The target was the transcription antitermination protein NusB from Rhodospirillales, or possibly one domain of it: MSRPRTLSRVAAVQALYQSEHAQVSSETVIDQFVRHRLGSLPWQGGLEDGKMPEADVPLFTRIVRTATEQQDVVDGMITQALPESWPMTRLDPVLRAALRAGGAELWMSDGPPAKVVMNEYLDVAHGFFSGDEPRMLNGVLDRLAHLLRPAEFKSNAG

The starting design was a 64-residue minibinder: MSEYEKIVEHQKVFLRFLEFDSKNLGDKEGISKMIDFETEKLKEKLPDYPKEVKELIKEMDKFR

Predicted starting complex, target first:
């Protein structure tokens, strides 16, 4: 498991939540997170010390931008994957952010393999939730993966 | 929902983020910086609720 990429995904979920909550642009929230949350800046104790976690800032940035730019498409697919009685507005706002982040990665035609994305966001969800939310997230992302990455699921050859 | 209620709901989510970072990152210095930044924002946004802000800060400070 890549720690910098996991940190980037955690940060992306938090940033998408913050952008929705504060009603600020993706560029504003990205700047805030890079300055104050991610360990790539010298004022955070310096990378020379080797003690601070660091994130993959390009991955973080790409997830947040894609999720924002493609929100209508990604939300539409998430809505179709959810039960009819369960609109996105009823989801826990962190769960909604995680679905948007994972959906954005699956939308990226050159993104990581779908199974990697699903496993990473399942792990992130287990860190944020103790109830049924990780199972729901995994189920929704699985449906999105089959829609967006059908070629990755065609072969059953061992 | 009132502005105060929105900020309180955000703080519940922020505490979940602190708990996650504390358990998984172990970066006490970074967590302290997150808390300092959020404390400043709480005082700015809720000047009329000093007792409530004090309690929210105590909850965040548990993760320092």
């Amino acid at each position: 498991m890549s720690r910098p990429r996991t940190l980037s995904r955690v940060a992306a979920v938090q940033a998408l939540y913050q952008s929705e909550h504060a009603q600020v642009s993706s560029e504003t929230v990205i700047d805030q997170f890079v300055r104050h949350r991610l360990g790539s800046l010298p004022w955070q104790g310096g990378l020379e010390d080797g003690k601070m976690p660091e994130a993959d800032v390009p991955l973080f940035t790409r997830i947040v931008r894609t999720a924002t730019e493609q929100q209508d498409v990604v939300d539409g697919m998430i809505t179709q994957a959810l039960p009819e009685s369960w609109p996105m507005t009823r989801l826990d706002p962190v769960l909604r952010a995680a679905l948007r982040a994972g959906g954005a990665e699956l939308w990226m035609s050159d993104g990581p393999p779908a199974k990697v994305v699903m496993n990473e966001y399942l792990d992130v969800a287990h860190g944020f939730f103790s109830g049924d939310e990780p199972r729901m997230l995994n189920g929704v992302l699985d449906r999105l993966a089959h829609l967006l990455r059908p070629a990755e699921f065609k072969s059953n050859a061992g | 929902m009132s502005e105060y209620e929105k900020i309180v709901e955000h703080q519940k989510v922020f505490l979940r983020f602190l708990e996650f970072d504390s358990k998984n990152l172990g970066d006490k210095e970074g967590i302290s910086k997150m808390i300092d930044f959020e404390t400043e924002k709480l005082k700015e946004k809720l000047p009329d609720y000093p007792k409530e802000v004090k309690e929210l800060i105590k909850e965040m400070d548990k993760f320092r």

The site on NusB was mostly helical. It offered nonpolar side chains, including Leu7, Val10, Val94 and Phe128, alongside Tyr17, His21 and charged residues such as Arg3, Arg37 and Asp92. Every structure and every effect on binding here came from computation, not experiment.

## Round 1: positions 17 and 24

The binder bearing phenylalanine 17 to leucine and asparagine 24 to aspartate was predicted to engage the target less tightly than the starting design. Both positions lay in the binder's first helix. Neither design could be placed reliably on NusB, so contacts offered no explanation.

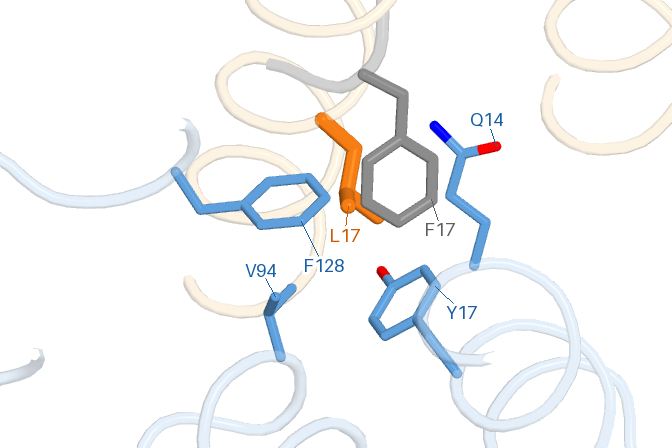
Phenylalanine 17 to leucine with target Tyr17, Val94 and Phe128, showing the old side chain in gray, the new in orange and target residues in blue. Here and below, any dashes link polar atoms that lie close in one sampled model; the text counts only contacts that most of the models share.

## Round 2: positions 17 and 27

According to the model, phenylalanine 17 to tryptophan with aspartate 27 to asparagine left binding about the same. A larger ring and a neutralized loop residue still gave no dependable placement, and the starting design remained the running best.

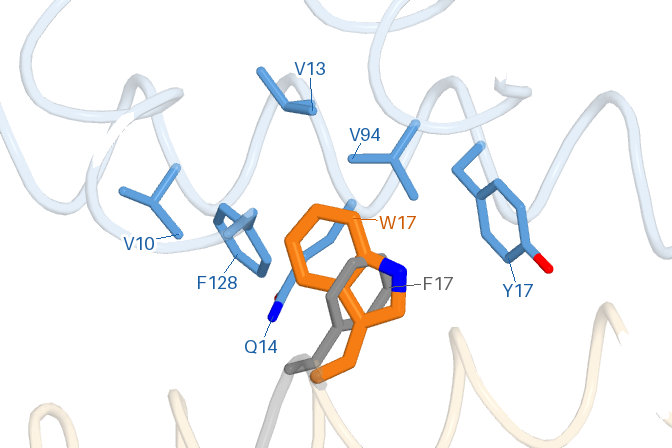
Phenylalanine 17 to tryptophan, with target Val10, Tyr17 and Phe128.

## Round 3: positions 10 and 37

Histidine 10 to lysine and phenylalanine 37 to methionine compromised predicted affinity. Rings in the first and second helices gave way to flexible chains, but with the binder's position still uncertain, the cause was unclear.

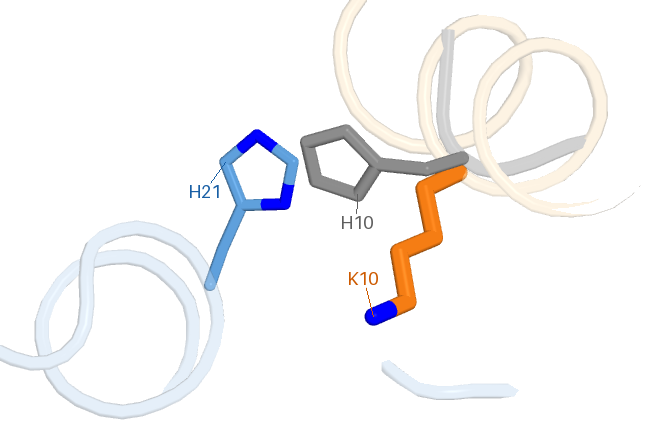
Histidine 10 to lysine with target His21, the old binder laid onto the new pose.

## Round 4: positions 6 and 17

With lysine 6 to arginine and phenylalanine 17 to arginine, affinity was estimated to be lower than that of the running best. The first replacement preserved a charge, while the second put one in place of a nonpolar ring. Again there were no trustworthy contacts to interpret.

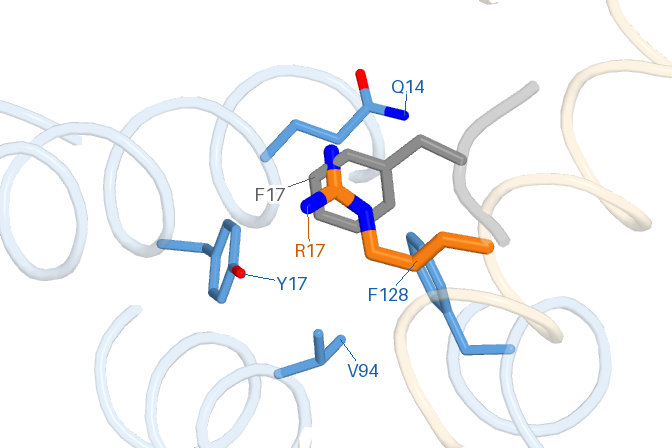
Phenylalanine 17 to arginine, with target Gln14, Val94 and Phe128.

## Round 5: positions 13 and 25

The design with valine 13 to leucine and leucine 25 to alanine underperformed the running best in the predictions. One nonpolar side chain in the first helix grew and another shrank, and the binding arrangement remained unresolved.

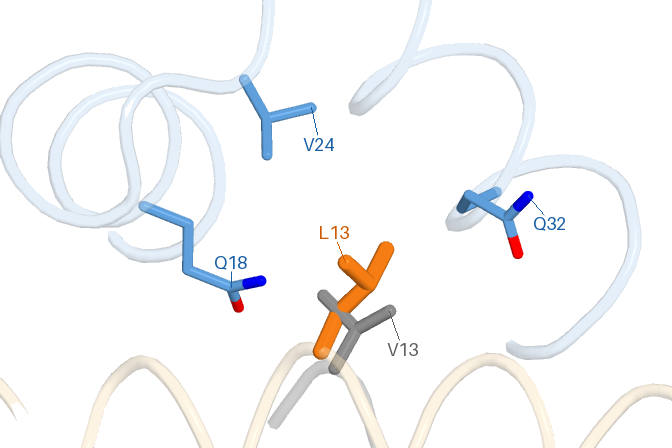
Valine 13 to leucine with target Gln18, Val24 and Gln32, the old binder laid onto the new pose.

## Round 6: positions 13 and 14

The binder bearing valine 13 to threonine and phenylalanine 14 to isoleucine was predicted to hold the target more tightly, and became the running best.

Now the model placed it with confidence. The binder's Thr13 rested against target Tyr17, and its Ile14 grazed target Arg37. Threonine resembles valine but carries a hydroxyl, which may have suited a partly exposed spot beside a tyrosine. Shedding the bulky ring at 14 could equally have helped.

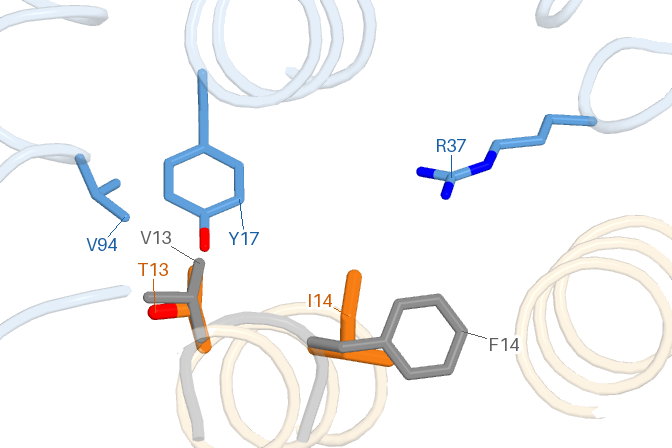
Valine 13 to threonine and phenylalanine 14 to isoleucine, with target Tyr17, Arg37 and Val94.

## Round 7: positions 25 and 32

According to the model, leucine 25 to serine with serine 32 to asparagine increased binding, and both were carried forward.

The binder's Leu25 had lain against target Leu7 and made a backbone hydrogen bond to target Arg3; serine kept only the Leu7 contact. Position 32, in the second helix, made no lasting contact either way. Elsewhere, binder Arg16, Phe17 and Phe37 gained contacts with target Val94, Val13 and Arg37, respectively, so the benefit may have come from a small resettling of the interface.

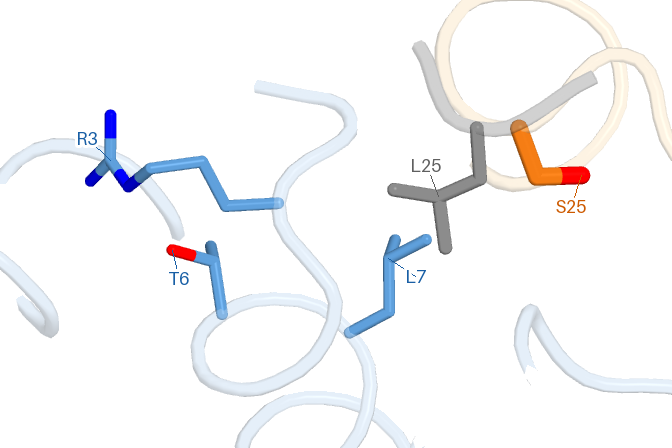
Leucine 25 to serine, with target Arg3, Thr6 and Leu7.

## Round 8: positions 21 and 26

Aspartate 21 to leucine and glycine 26 to asparagine boosted predicted affinity, giving a new running best.

Neither original residue had engaged NusB consistently. Now the binder's Leu21 brushed target Val10, its loop residue Asn26 brushed target Ser2 and Glu54, and its Phe17 also settled against Val10. Removing a charge beside a nonpolar patch plausibly helped, although the two replacements were not separated.

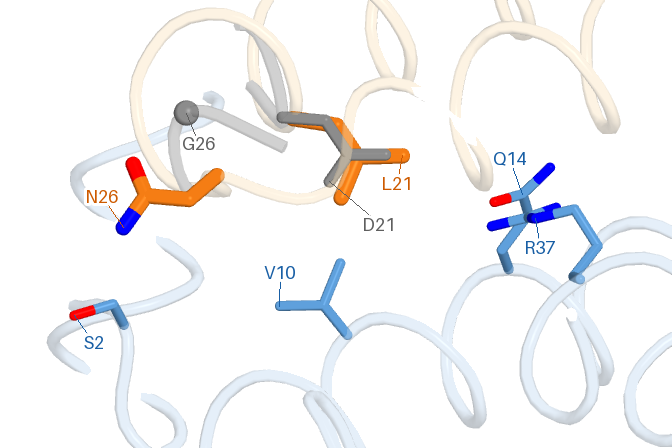
Glycine 26 to asparagine and aspartate 21 to leucine, with target Ser2, Val10, Gln14 and Arg37.

## Round 9: positions 13 and 37

With threonine 13 to isoleucine and phenylalanine 37 to leucine, estimated affinity fell below that of the running best.

Isoleucine kept the contact with target Tyr17 and added target Val94, while the binder's position 37 moved from target Gln32 to His36. Extra nonpolar contact was not enough; the lost hydroxyl or the lost aromatic face may have mattered more.

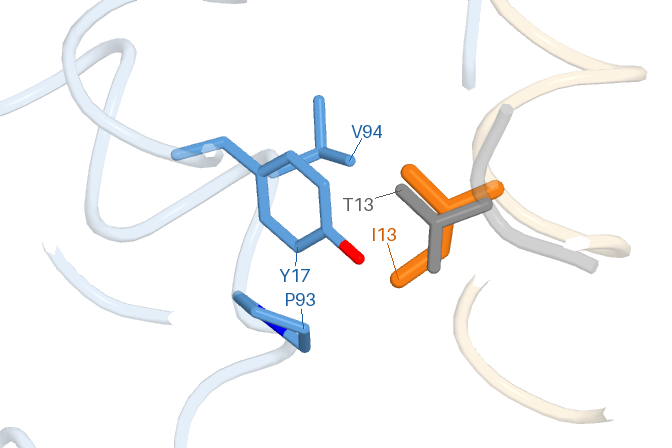
Threonine 13 to isoleucine, with target Tyr17, Pro93 and Val94.

## Round 10: positions 29 and 34

The design with glutamate 29 to lysine and methionine 34 to leucine underperformed the running best by a wide predicted margin.

In the binder's second helix, Met34 had nestled against target Gln14 and Arg37, whereas leucine only skimmed Gln14, perhaps lacking methionine's reach. Position 29 lost its faint contact with target Leu41, and binder Phe17 slipped off target Val10.

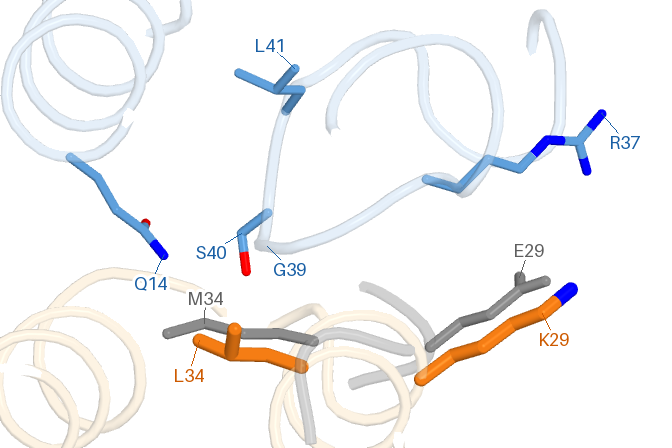
Methionine 34 to leucine and glutamate 29 to lysine, with target Gln14, Arg37 and Leu41.

## Round 11: positions 24 and 29

The binder bearing asparagine 24 to threonine and glutamate 29 to lysine was predicted to engage NusB far less tightly than the running best.

Position 24 still grazed target Leu7 but left target Met1, and Lys29 again found no partner. Binder Arg16 lost target Val94, and binder Phe37 lost target Gln32. Two large setbacks now shared Lys29, which cast suspicion on that charge reversal without isolating it.

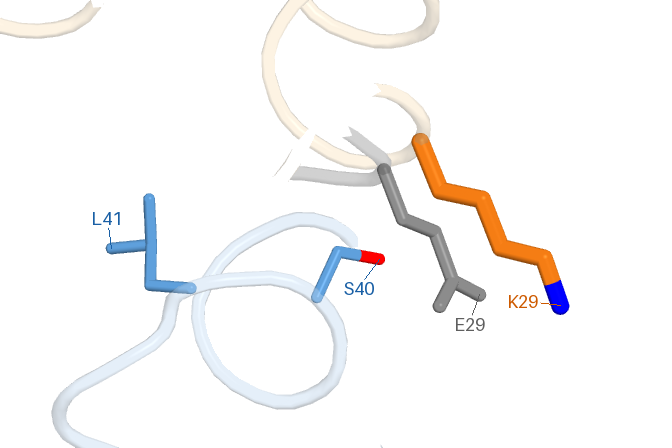
Glutamate 29 to lysine, with target Ser40 and Leu41.

## Round 12: positions 17 and 20

According to the model, phenylalanine 17 to leucine with phenylalanine 20 to serine sharply decreased binding.

The binder's Phe17 had sat among target Val10, Val13, Gln14, Tyr17, Val94 and Phe128, while its Phe20 covered Val10, Gly127 and Phe128. Without the rings, the binder could no longer be placed reliably. Together they probably formed the hydrophobic anchor, covering a surface that smaller side chains could not.

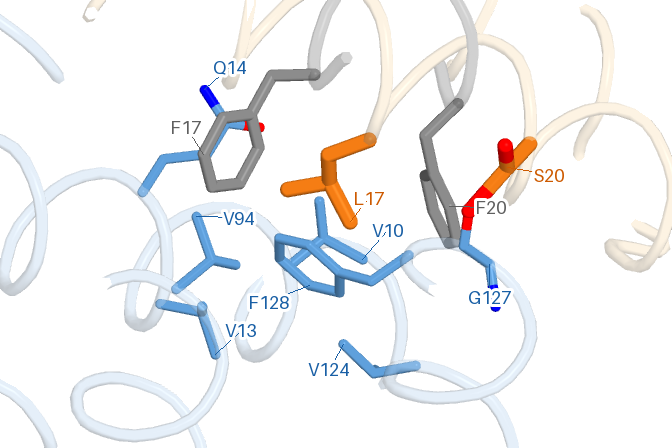
Phenylalanine 17 to leucine and phenylalanine 20 to serine, with target Val10, Val94, Gly127 and Phe128.

## Round 13: position 25

Serine 25 to leucine boosted predicted affinity and was carried forward.

Serine had by now formed a hydrogen bond with target Glu54; leucine instead lay against target Thr6 and Leu7. The binder shifted, bringing its Phe20 onto target Val124 and its Asp27 onto Leu7, although its Glu29 came near the like-charged Glu54. Nonpolar packing apparently outweighed the hydrogen bond. This reversed a replacement from round 7, suggesting that the earlier gain came from Asn32, or that the preference at 25 depended on its neighbors.

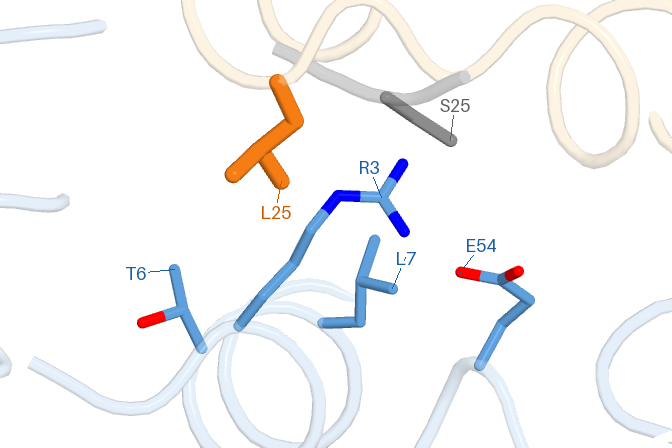
Serine 25 to leucine, with target Arg3, Thr6, Leu7 and Glu54.

## Round 14: positions 19 and 54

With glutamate 19 to aspartate and lysine 54 to glutamate, estimated affinity was far below that of the running best.

Neither binder residue had made a lasting contact, yet the model lost confidence in the placement. Aspartate favors helices less than glutamate does, and the charge reversal in the third helix might have disturbed the fold, but the contacts did not explain the result.

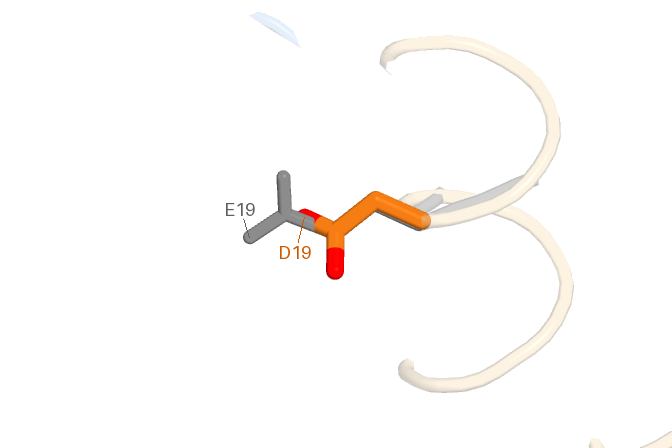
Glutamate 19 to aspartate, with no target residue close enough to be drawn.

## Round 15: positions 16 and 21

The design with arginine 16 to glycine and leucine 21 to phenylalanine greatly underperformed the running best in the predictions.

The binder's Arg16 had formed a salt bridge with target Asp92 and leaned on target Val94 and Phe128. Glycine, which also tends to loosen helices, kept only a trace of the Phe128 contact. Phe21 met target Leu7 and Val10 more fully than leucine had, but binder Lys6 lost its backbone hydrogen bond to target His21, and binder Lys33 lost its packing against target Arg37. Removing the arginine seemed the likelier cause.

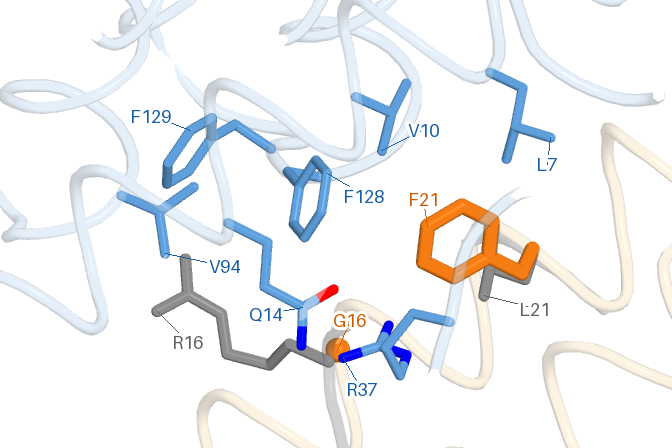
Leucine 21 to phenylalanine and arginine 16 to glycine, with target Leu7, Val10, Val94 and Phe128.

## Round 16: positions 11 and 54

The binder bearing glutamine 11 to asparagine and lysine 54 to glutamate was predicted to hold NusB far less tightly than the running best.

Neither position contacted the target steadily, before or after. Binder Lys33 gained target His36, but binder Lys6 lost its hydrogen bond to target His21, and binder Asp27 left target Leu7. As in round 14, the effect was presumably indirect, with the shared replacement at 54 a suspect.

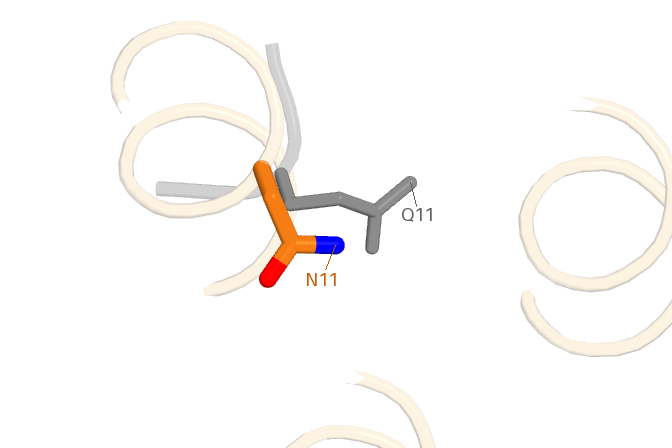
Glutamine 11 to asparagine, with no target residue close enough to be drawn.

## Round 17: positions 24 and 51

According to the model, asparagine 24 to lysine with lysine 51 to glutamate decreased binding.

The binder's Lys24 pressed against target Gly127, which asparagine had only brushed, and its Glu38 gained a salt bridge with target Arg37. Position 51, in the third helix, stayed out of the interface. These added contacts left the decline unexplained.

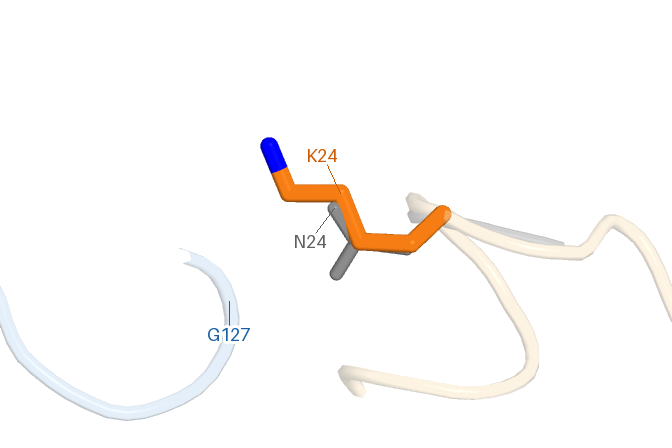
Asparagine 24 to lysine, with target Gly127.

## The resulting design

The overall best came from round 13: MSEYEKIVEHQKTILRFLEFLSKNLNDKEGINKMIDFETEKLKEKLPDYPKEVKELIKEMDKFR

It carried Thr13, Ile14, Leu21, Asn26 and Asn32, with Leu25 restored. Its modelled interface was confident, and its predicted binding was far better than the starting design's.

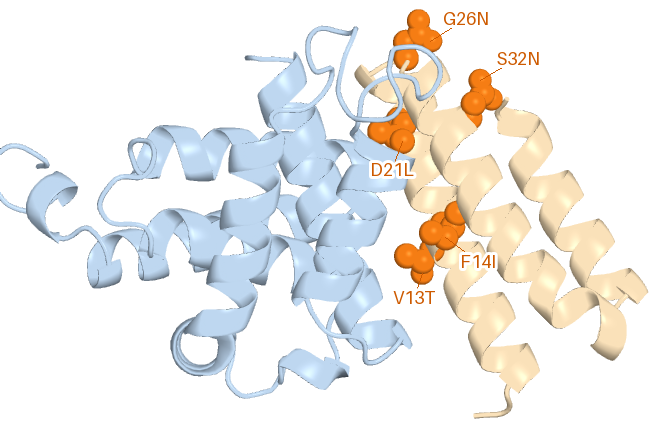
The whole final complex, with the target pale blue, the binder pale orange and side chains that differ from the start as orange spheres.

## What NusB asked of a binder

The predictions favored aromatic rings at binder positions 17 and 20 over the target patch around Val10, Val94 and Phe128, flanked by Arg16 pairing with target Asp92 and Leu25 against target Thr6 and Leu7. A small polar Thr13 suited target Tyr17, to which binder His10 hydrogen-bonded, while binder Lys6 and Glu9 met target His21. Binder Asp27 paired with target Arg3. From the second helix, a flexible Met34 reached target Gln14 and Arg37, and an aromatic Phe37 covered target Gln32 and His36.

The predictions argued against shrinking the central rings, stripping away Arg16, or reversing charges at binder positions 29, 51 and 54, though each of these was tried only alongside another replacement.